The target is a bacterial protein annotated as a putative zinc ribbon domain-containing protein, and the sequence used here may be just one domain of it.

Target sequence: MGKFDNFCQSCGMPMEKDPGNGGTNTDGSKSQKYCSYCYQEGTFKDSFTRPSEMVAFVKTKLKEMNYGPLKRWFYTSHISQLERWKK

Starting minibinder, 71 residues: GSDDDFDHDTPAAARAMLKMLIAELREEWGPKRIRVSEAEIDRLFDRALAEYGADNLKEVIISVMSDIRLQ

This is the structural model for those sequences.
Amino acid sequence: MGKFDNFCQSCGMPMEKDPGNGGTNTDGSKSQKYCSYCYQEGTFKDSFTRPSEMVAFVKTKLKEMNYGPLKRWFYTSHISQLERWKK
Amino acid sequence: GSDDDFDHDTPAAARAMLKMLIAELREEWGPKRIRVSEAEIDRLFDRALAEYGADNLKEVIISVMSDIRLQ
Repeated sequence: MGKFDNFCQSCGMPMEKDPGNGGTNTDGSKSQKYCSYCYQEGTFKDSFTRPSEMVAFVKTKLKEMNYGPLKRWFYTSHISQLERWKK
Repeated sequence: GSDDDFDHDTPAAARAMLKMLIAELREEWGPKRIRVSEAEIDRLFDRALAEYGADNLKEVIISVMSDIRLQ
């Protein structure tokens, strides 16, 4: 089990905070790895190819939610270690 | 917000600010995600302060926050 298993392995949000209770796999079942904002029918909704793109996107959303820079760093600093972005 | 402009000229001020920030994060991410105790925060801060020094309090704070995220 990884240190971040309870987080979306794409964007880093806690899976328990996902209102969709996980994204959908190709067979329609719920993903245990990826949130509903990121993943639908077995594919990622975004076209990002690098974790830095996801970091920038999430930081923008957090700034819109009035999070300061230290919190934006804290909530995004683990993204590059998530399963989607590992080589 | 409370983390936009941190004035942490002394270890005591930085420690107090760090504890306030962690309390806010615990409220936002839930106690199950941020489980660190006050005593553990003090231990991590002391260790980071010994490593980076009082002239590098920003690095001390980042080091403690990184350690807490990995728990």

The site centres on a helical stretch of the target carrying Leu70, Lys71, Trp73, Phe74, Tyr75 and His78, flanked by the loop residues Lys3, Phe4, Phe7 and Pro14. The binder meets it mainly with helices 1 and 3. All structures and binding effects here come from computation, not measurement. Each step mutates the parent, meaning the best design so far, and is judged against it.

## Step 1: p.Leu25Trp and p.Met65Ile

Binder Leu25, in helix 1, rests against target Lys71, Phe74 and Tyr75, while binder Met65, in helix 3, covers target Trp73 and Phe74. Predicted affinity after these mutations stands below the parent's. The model cannot place the variant reliably. Tryptophan may be too bulky, but either change could be responsible.

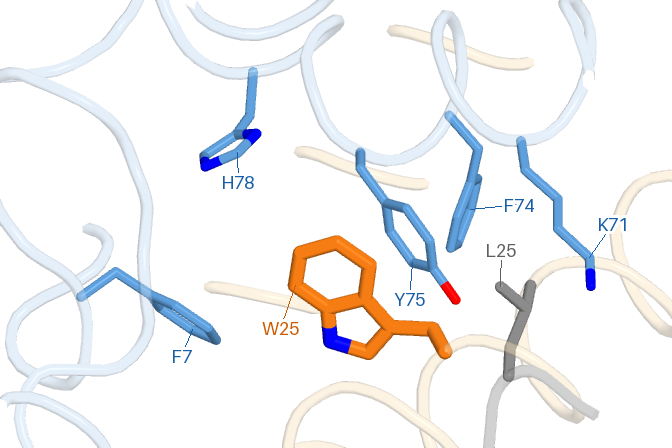
Binder p.Leu25Trp near target Lys71, Phe74 and Tyr75, with the old side chain gray, the new one orange and target residues blue. In every panel, a dashed line is a polar contact in that particular model; only those that persist from model to model count as bonds in the text.

## Step 2: p.Glu28Met

Binder Glu28, in helix 1, forms a salt bridge with target Lys71, hydrogen-bonds to Tyr75 and touches Tyr67, while its backbone bonds to target Lys17. For p.Glu28Met, the model expects binding to fall. No dependable complex emerges, but methionine probably gives up the side chain's polar contacts without adequate compensation.

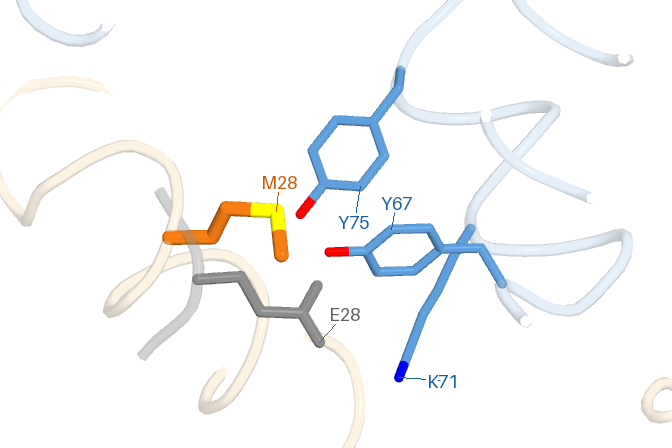
Binder p.Glu28Met beside target Tyr67, Lys71 and Tyr75.

## Step 3: p.Phe6Met and p.Arg69Leu

The binder's loop residue Phe6 leans on target Leu70, and its Arg69, in helix 3, lies against target Phe74 and His78. With both replaced, the binder is predicted to hold the target less firmly. Its position is uncertain, and I cannot separate losing the ring from losing the arginine.

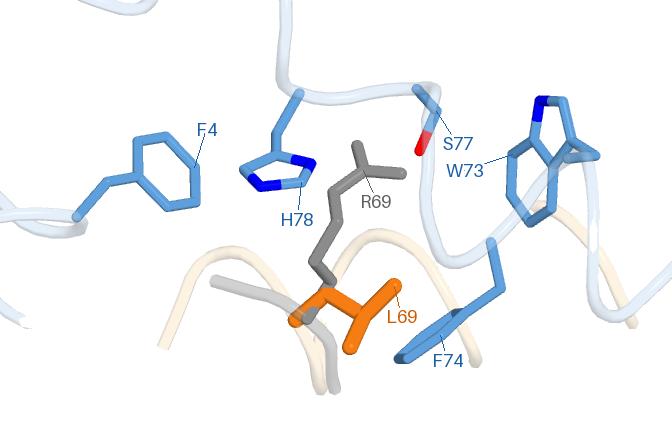
Binder p.Arg69Leu, overlaid on the parent's pose, near target Phe74, Ser77 and His78.

## Step 4: p.Glu28Ile and p.Ile61Val

Isoleucine replaces the binder glutamate that engages target Lys71 and Tyr75, and valine trims binder Ile61, in helix 3, which only grazes target Leu70. Our model estimates that the pair diminishes binding. There is no trustworthy geometry to inspect, though the result fits step 2 in suggesting that aliphatic side chains suit position 28 poorly.

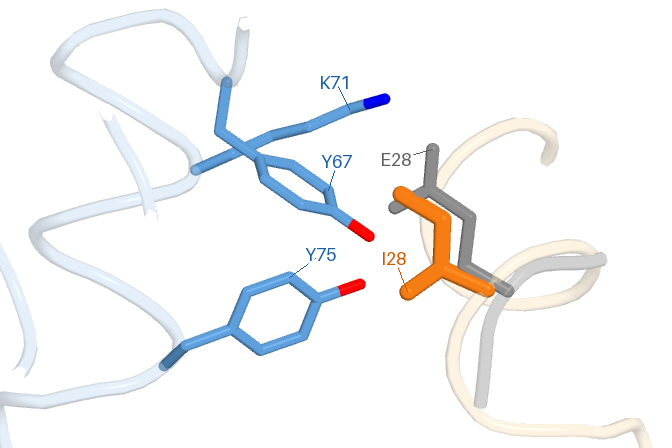
Binder p.Glu28Ile, overlaid on the parent's pose, with target Tyr67, Lys71 and Tyr75.

## Step 5: p.Glu28Asp

Binder Glu28, whose side chain reaches target Tyr67, Lys71 and Tyr75, keeps its charge but loses a methylene. This mutation strengthens predicted binding, and the variant becomes the parent. Asp28 retains the Lys71 salt bridge and Tyr75 hydrogen bond and now nestles against Tyr75, though the contacts with target Lys17 and Tyr67 go. Binder Trp29 also gains target His78. The shorter side chain may let helix 1 settle more snugly.

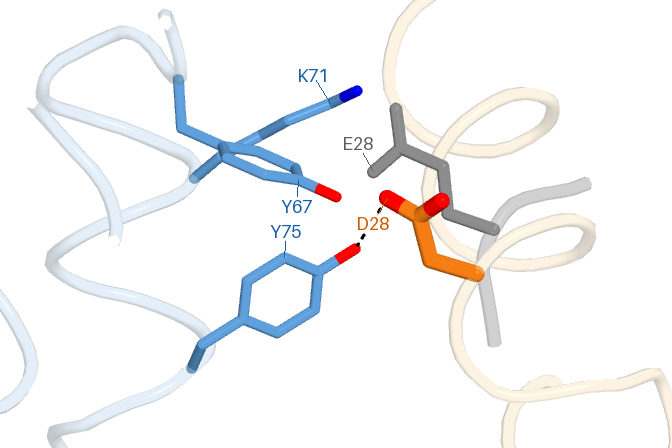
Binder p.Glu28Asp facing target Tyr67, Lys71 and Tyr75.

## Step 6: p.Met65Gly and p.Leu70Asn

Binder Met65 lies across target Trp73 and Phe74, and the binder's own Leu70, also in helix 3, touches target Lys3. If I had to sum up the prediction in a word, it'd be worse. The model finds no convincing arrangement. Glycine removes the side chain covering those rings and may loosen the helix, although the asparagine could contribute too.

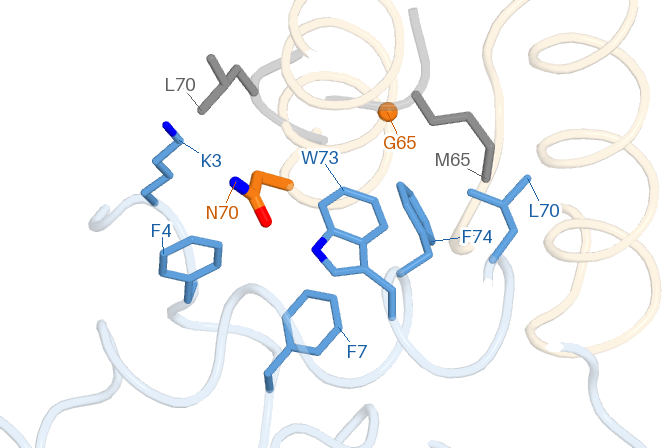
Binder p.Met65Gly and p.Leu70Asn with target Lys3, Phe4, Trp73 and Phe74.

## Step 7: p.Asp28Glu and p.Arg69Ile

Binder Asp28 pairs with target Lys71 and Tyr75. In this parent, binder Arg69 lies on target Phe74 and His78 and hydrogen-bonds to Ser77, His78 and the Phe74 backbone. Computed affinity after both mutations stands far below the parent's. The complex is poorly defined. Glutamate undoes step 5, and isoleucine cannot supply arginine's side-chain hydrogen bonds, so both plausibly hurt.

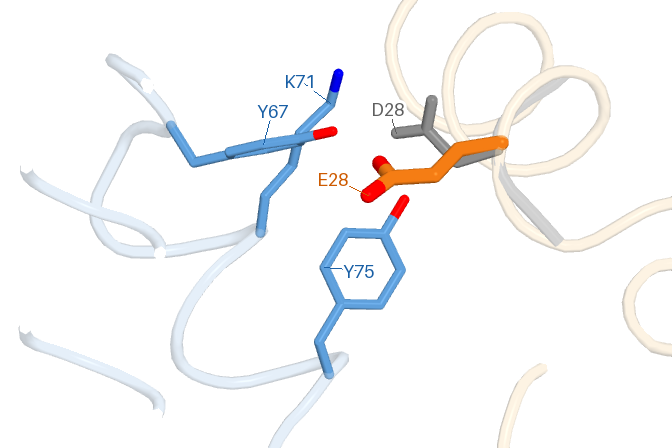
Binder p.Asp28Glu, superposed on the parent's pose, near target Tyr67, Lys71 and Tyr75.

## Step 8: p.Leu25Val and p.Leu70Asp

Binder Leu25 contacts target Lys71, Phe74 and Tyr75, and binder Leu70 meets target Lys3. For this pair, the model expects binding to rise sharply, and both mutations are carried forward.

Val25 keeps the aromatic contacts but releases Lys71, while Asp70 forms a salt bridge with Lys3. Binder Asp28 trades its Lys71 bridge for a hydrogen bond to target Tyr67, and binder Arg69 reaches target Phe4. Binder Arg33 drops its bonds to target Asn6 and Glu16 for the Lys3 backbone. A smaller hydrophobe and a complementary charge may together reseat the binder.

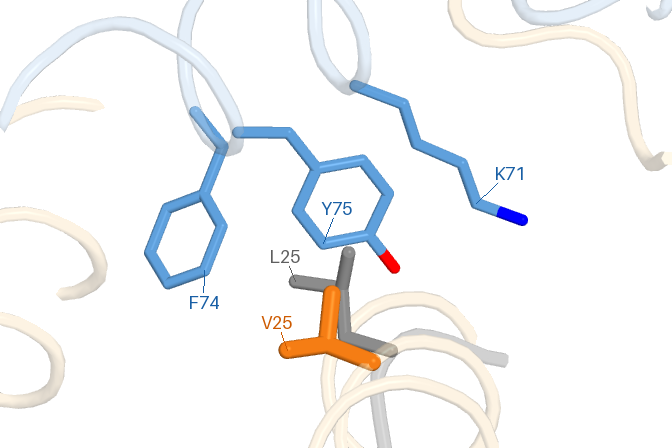
Binder p.Leu25Val near target Lys71, Phe74 and Tyr75.

## Step 9: p.Val25Ile

Binder Val25, sitting on target Phe74 and Tyr75, grows by one carbon. With p.Val25Ile, the modelled binder holds the target less firmly. Isoleucine touches the same rings, and binder Asp28 regains its bridge to target Lys71, but binder Arg33 loses the target Lys3 backbone. I suspect the extra bulk disturbs the fit.

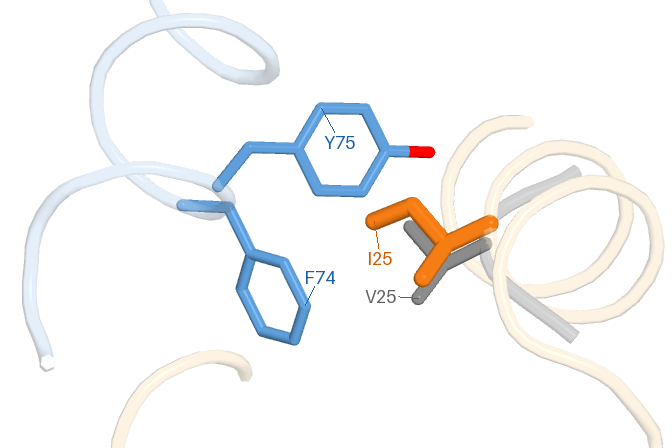
Binder p.Val25Ile against target Phe74 and Tyr75.

## Step 10: p.Arg69Ile

Binder Arg69 now spans target Phe4, Phe74 and Ser77, hydrogen-bonding to the serine. Our model estimates that p.Arg69Ile greatly diminishes binding. Isoleucine keeps only Phe74. Because this mutation stands alone, it argues that arginine's reach and polar tip matter, which may also help explain steps 3 and 7.

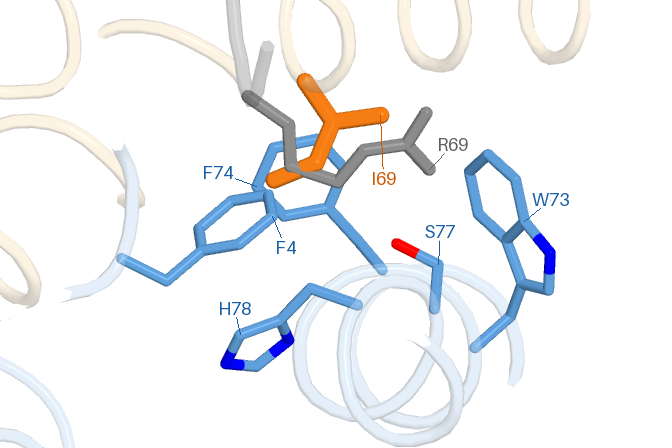
Binder p.Arg69Ile among target Phe4, Phe74, Ser77 and His78.

## Step 11: p.Val25Leu

Binder Val25, against target Phe74 and Tyr75, returns to leucine while binder Asp70 stays. The reversion weakens predicted binding. Leu25 touches target Lys71 again, binder Asp28 recovers its salt bridge there, and binder Met65 adds target Leu70. Those gains do not explain the decline, but the comparison gives valine some credit for step 8, probably through its smaller size.

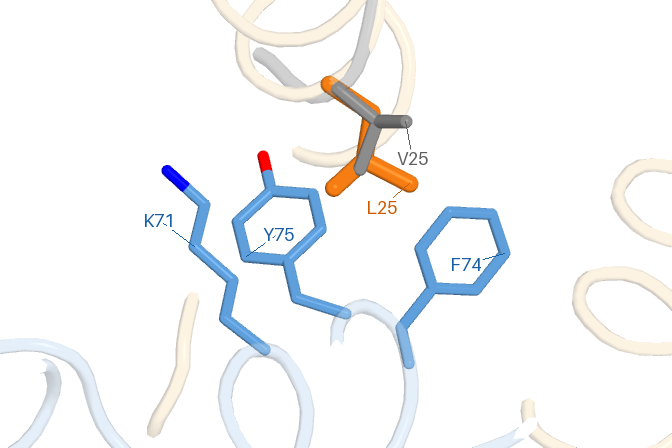
Binder p.Val25Leu beside target Lys71, Phe74 and Tyr75.

## Step 12: p.Leu21Gln and p.Arg69Tyr

Binder Leu21, in helix 1, abuts target Leu70 and Lys71, while binder Arg69 engages target Phe4, Phe74 and Ser77. In a word, the prediction is worse, and by a wide margin. Gln21 retains only Leu70, and Tyr69 leaves the phenylalanines, touching Ser77 and hydrogen-bonding to target Ser80. The binder shifts, bringing its Asp5 onto target Pro69 and Leu70 and breaking hydrogen bonds to target Tyr67 and Lys3. Either mutation could drive that movement.

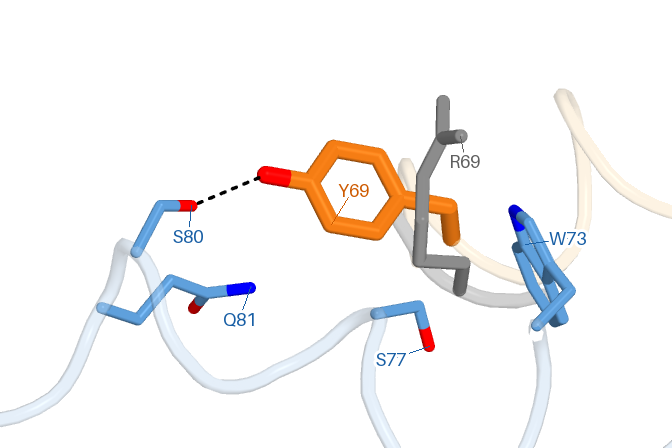
Binder p.Arg69Tyr, with the parent overlaid on the new pose, near target Trp73, Ser77, Ser80 and Gln81.

## Step 13: p.Val25Leu and p.Met65Gly

Both binder positions touch target Phe74, with Val25 also meeting target Tyr75 and Met65 meeting target Trp73. Expected affinity after these mutations stands far below the parent's. No reliable binding mode appears. Leucine alone costs less in step 11, so losing methionine probably adds a penalty of its own.

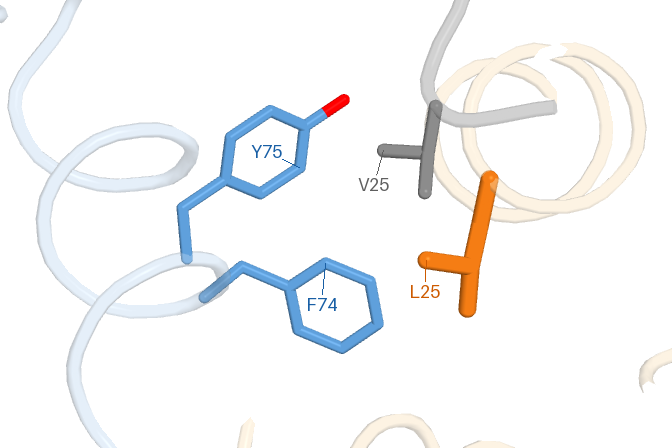
Binder p.Val25Leu with target Phe74 and Tyr75.

## Step 14: p.Ser66Asn

Binder Ser66, in helix 3, just brushes target Trp73. For p.Ser66Asn, the model expects binding to fall steeply. Asparagine makes fuller contact with Trp73, while binder Arg69 loses target Phe4. Crowding is possible, but these modest changes hardly explain so large an effect.

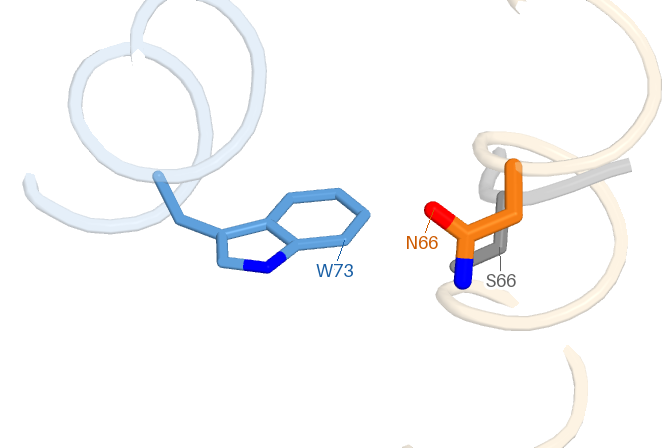
Binder p.Ser66Asn next to target Trp73.

## Step 15: p.Asp4Ala and p.Glu24Pro

The binder's loop residue Asp4 skims target Gly68, Pro69 and Leu70, and its Glu24, in helix 1, lies against target Lys71 in a salt bridge. With both mutations, the binder is predicted to hold the target far less firmly. Its placement is unresolved. Proline is my suspect, since it removes the charge and tends to break helices, but it is not tested alone.

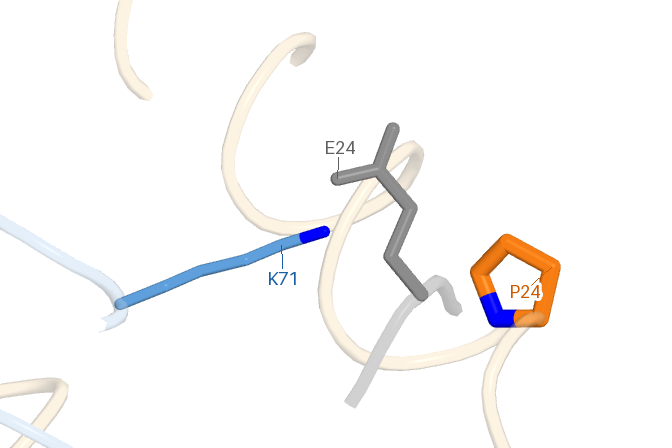
Binder p.Glu24Pro, laid onto the parent's pose, beside target Lys71.

## Step 16: p.Glu24Asp and p.Asp28Tyr

Binder Glu24 pairs with target Lys71, while binder Asp28 hydrogen-bonds to target Tyr67 and Tyr75 and rests on the latter. Our model estimates that these mutations boost binding, so both enter the parent. Asp24 preserves the salt bridge. Tyr28 gives up the hydrogen bonds and lies against target Pro14, Lys17 and Tyr75. Its broad ring may repay the lost polar contacts in a way methionine and isoleucine do not, although the parent differs and Asp24 may share the credit.

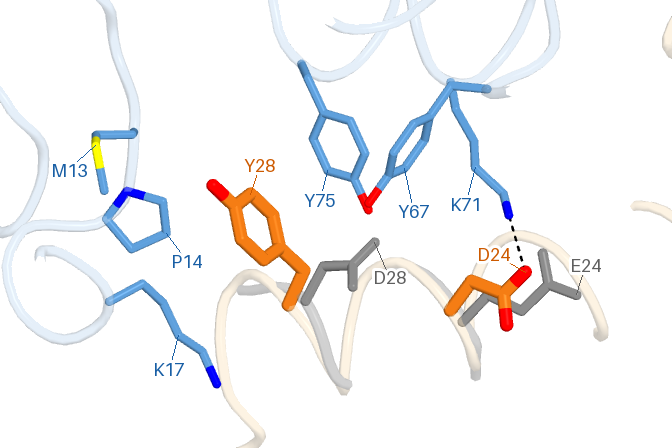
Binder p.Asp28Tyr and p.Glu24Asp with target Pro14, Lys17, Tyr67, Lys71 and Tyr75.

## Step 17: p.Trp29Phe and p.Arg69Ile

Binder Trp29, in helix 1, nestles among target Phe7, Pro14, Phe74, Tyr75 and His78, and binder Arg69 still spans target Phe4, Phe74 and Ser77. The pair greatly weakens predicted binding. The model settles on no clear complex. Phenylalanine may underfill the tryptophan's space, but p.Arg69Ile alone is already very costly, so the smaller ring's effect is unknown.

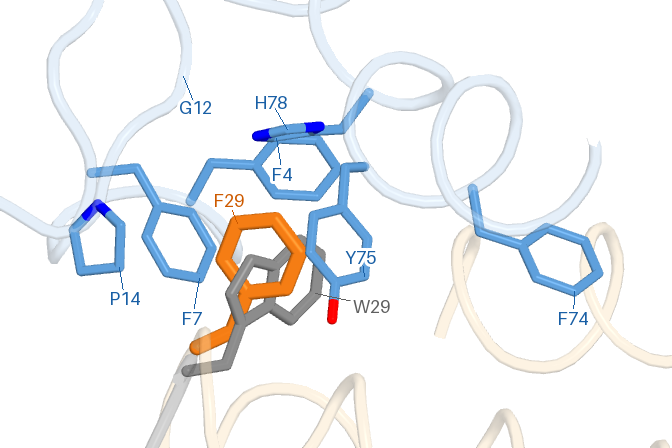
Binder p.Trp29Phe among target Phe7, Pro14, Phe74, Tyr75 and His78.

## The resulting design

The best design is that of step 16, predicted to bind far better than the start. Relative to the starting sequence, it carries p.Glu24Asp, p.Leu25Val, p.Glu28Tyr and p.Leu70Asp.

Final sequence: GSDDDFDHDTPAAARAMLKMLIADVREYWGPKRIRVSEAEIDRLFDRALAEYGADNLKEVIISVMSDIRDQ

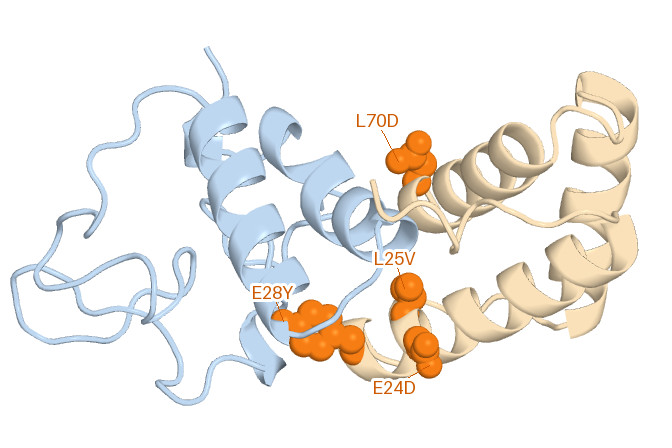
The whole final complex, with the target pale blue, the binder pale orange and side chains that differ from the start as orange spheres.

## What this target wants

The predictions favor a binder that covers the target's aromatic patch from helices 1 and 3. On helix 1, position 25 prefers compact valine to leucine or isoleucine against target Phe74 and Tyr75. Binder Leu21 and Trp29 supply further nonpolar contact, though neither is varied alone. At position 28, aspartate beats glutamate, and tyrosine does better still when combined with binder Asp24, which keeps an acid facing target Lys71.

On helix 3, the predictions favor Met65 across target Trp73 and Phe74, serine over asparagine at 66, and Arg69 reaching target Phe4, Phe74 and Ser77. Binder Asp70 is less certain, since its salt bridge to target Lys3 is absent from the final model.

The modelled results argue against extra bulk at binder position 25, aliphatic residues at 28 and replacing Arg69. On the weaker evidence of paired mutations, they also discourage proline at 24 and glycine at 65.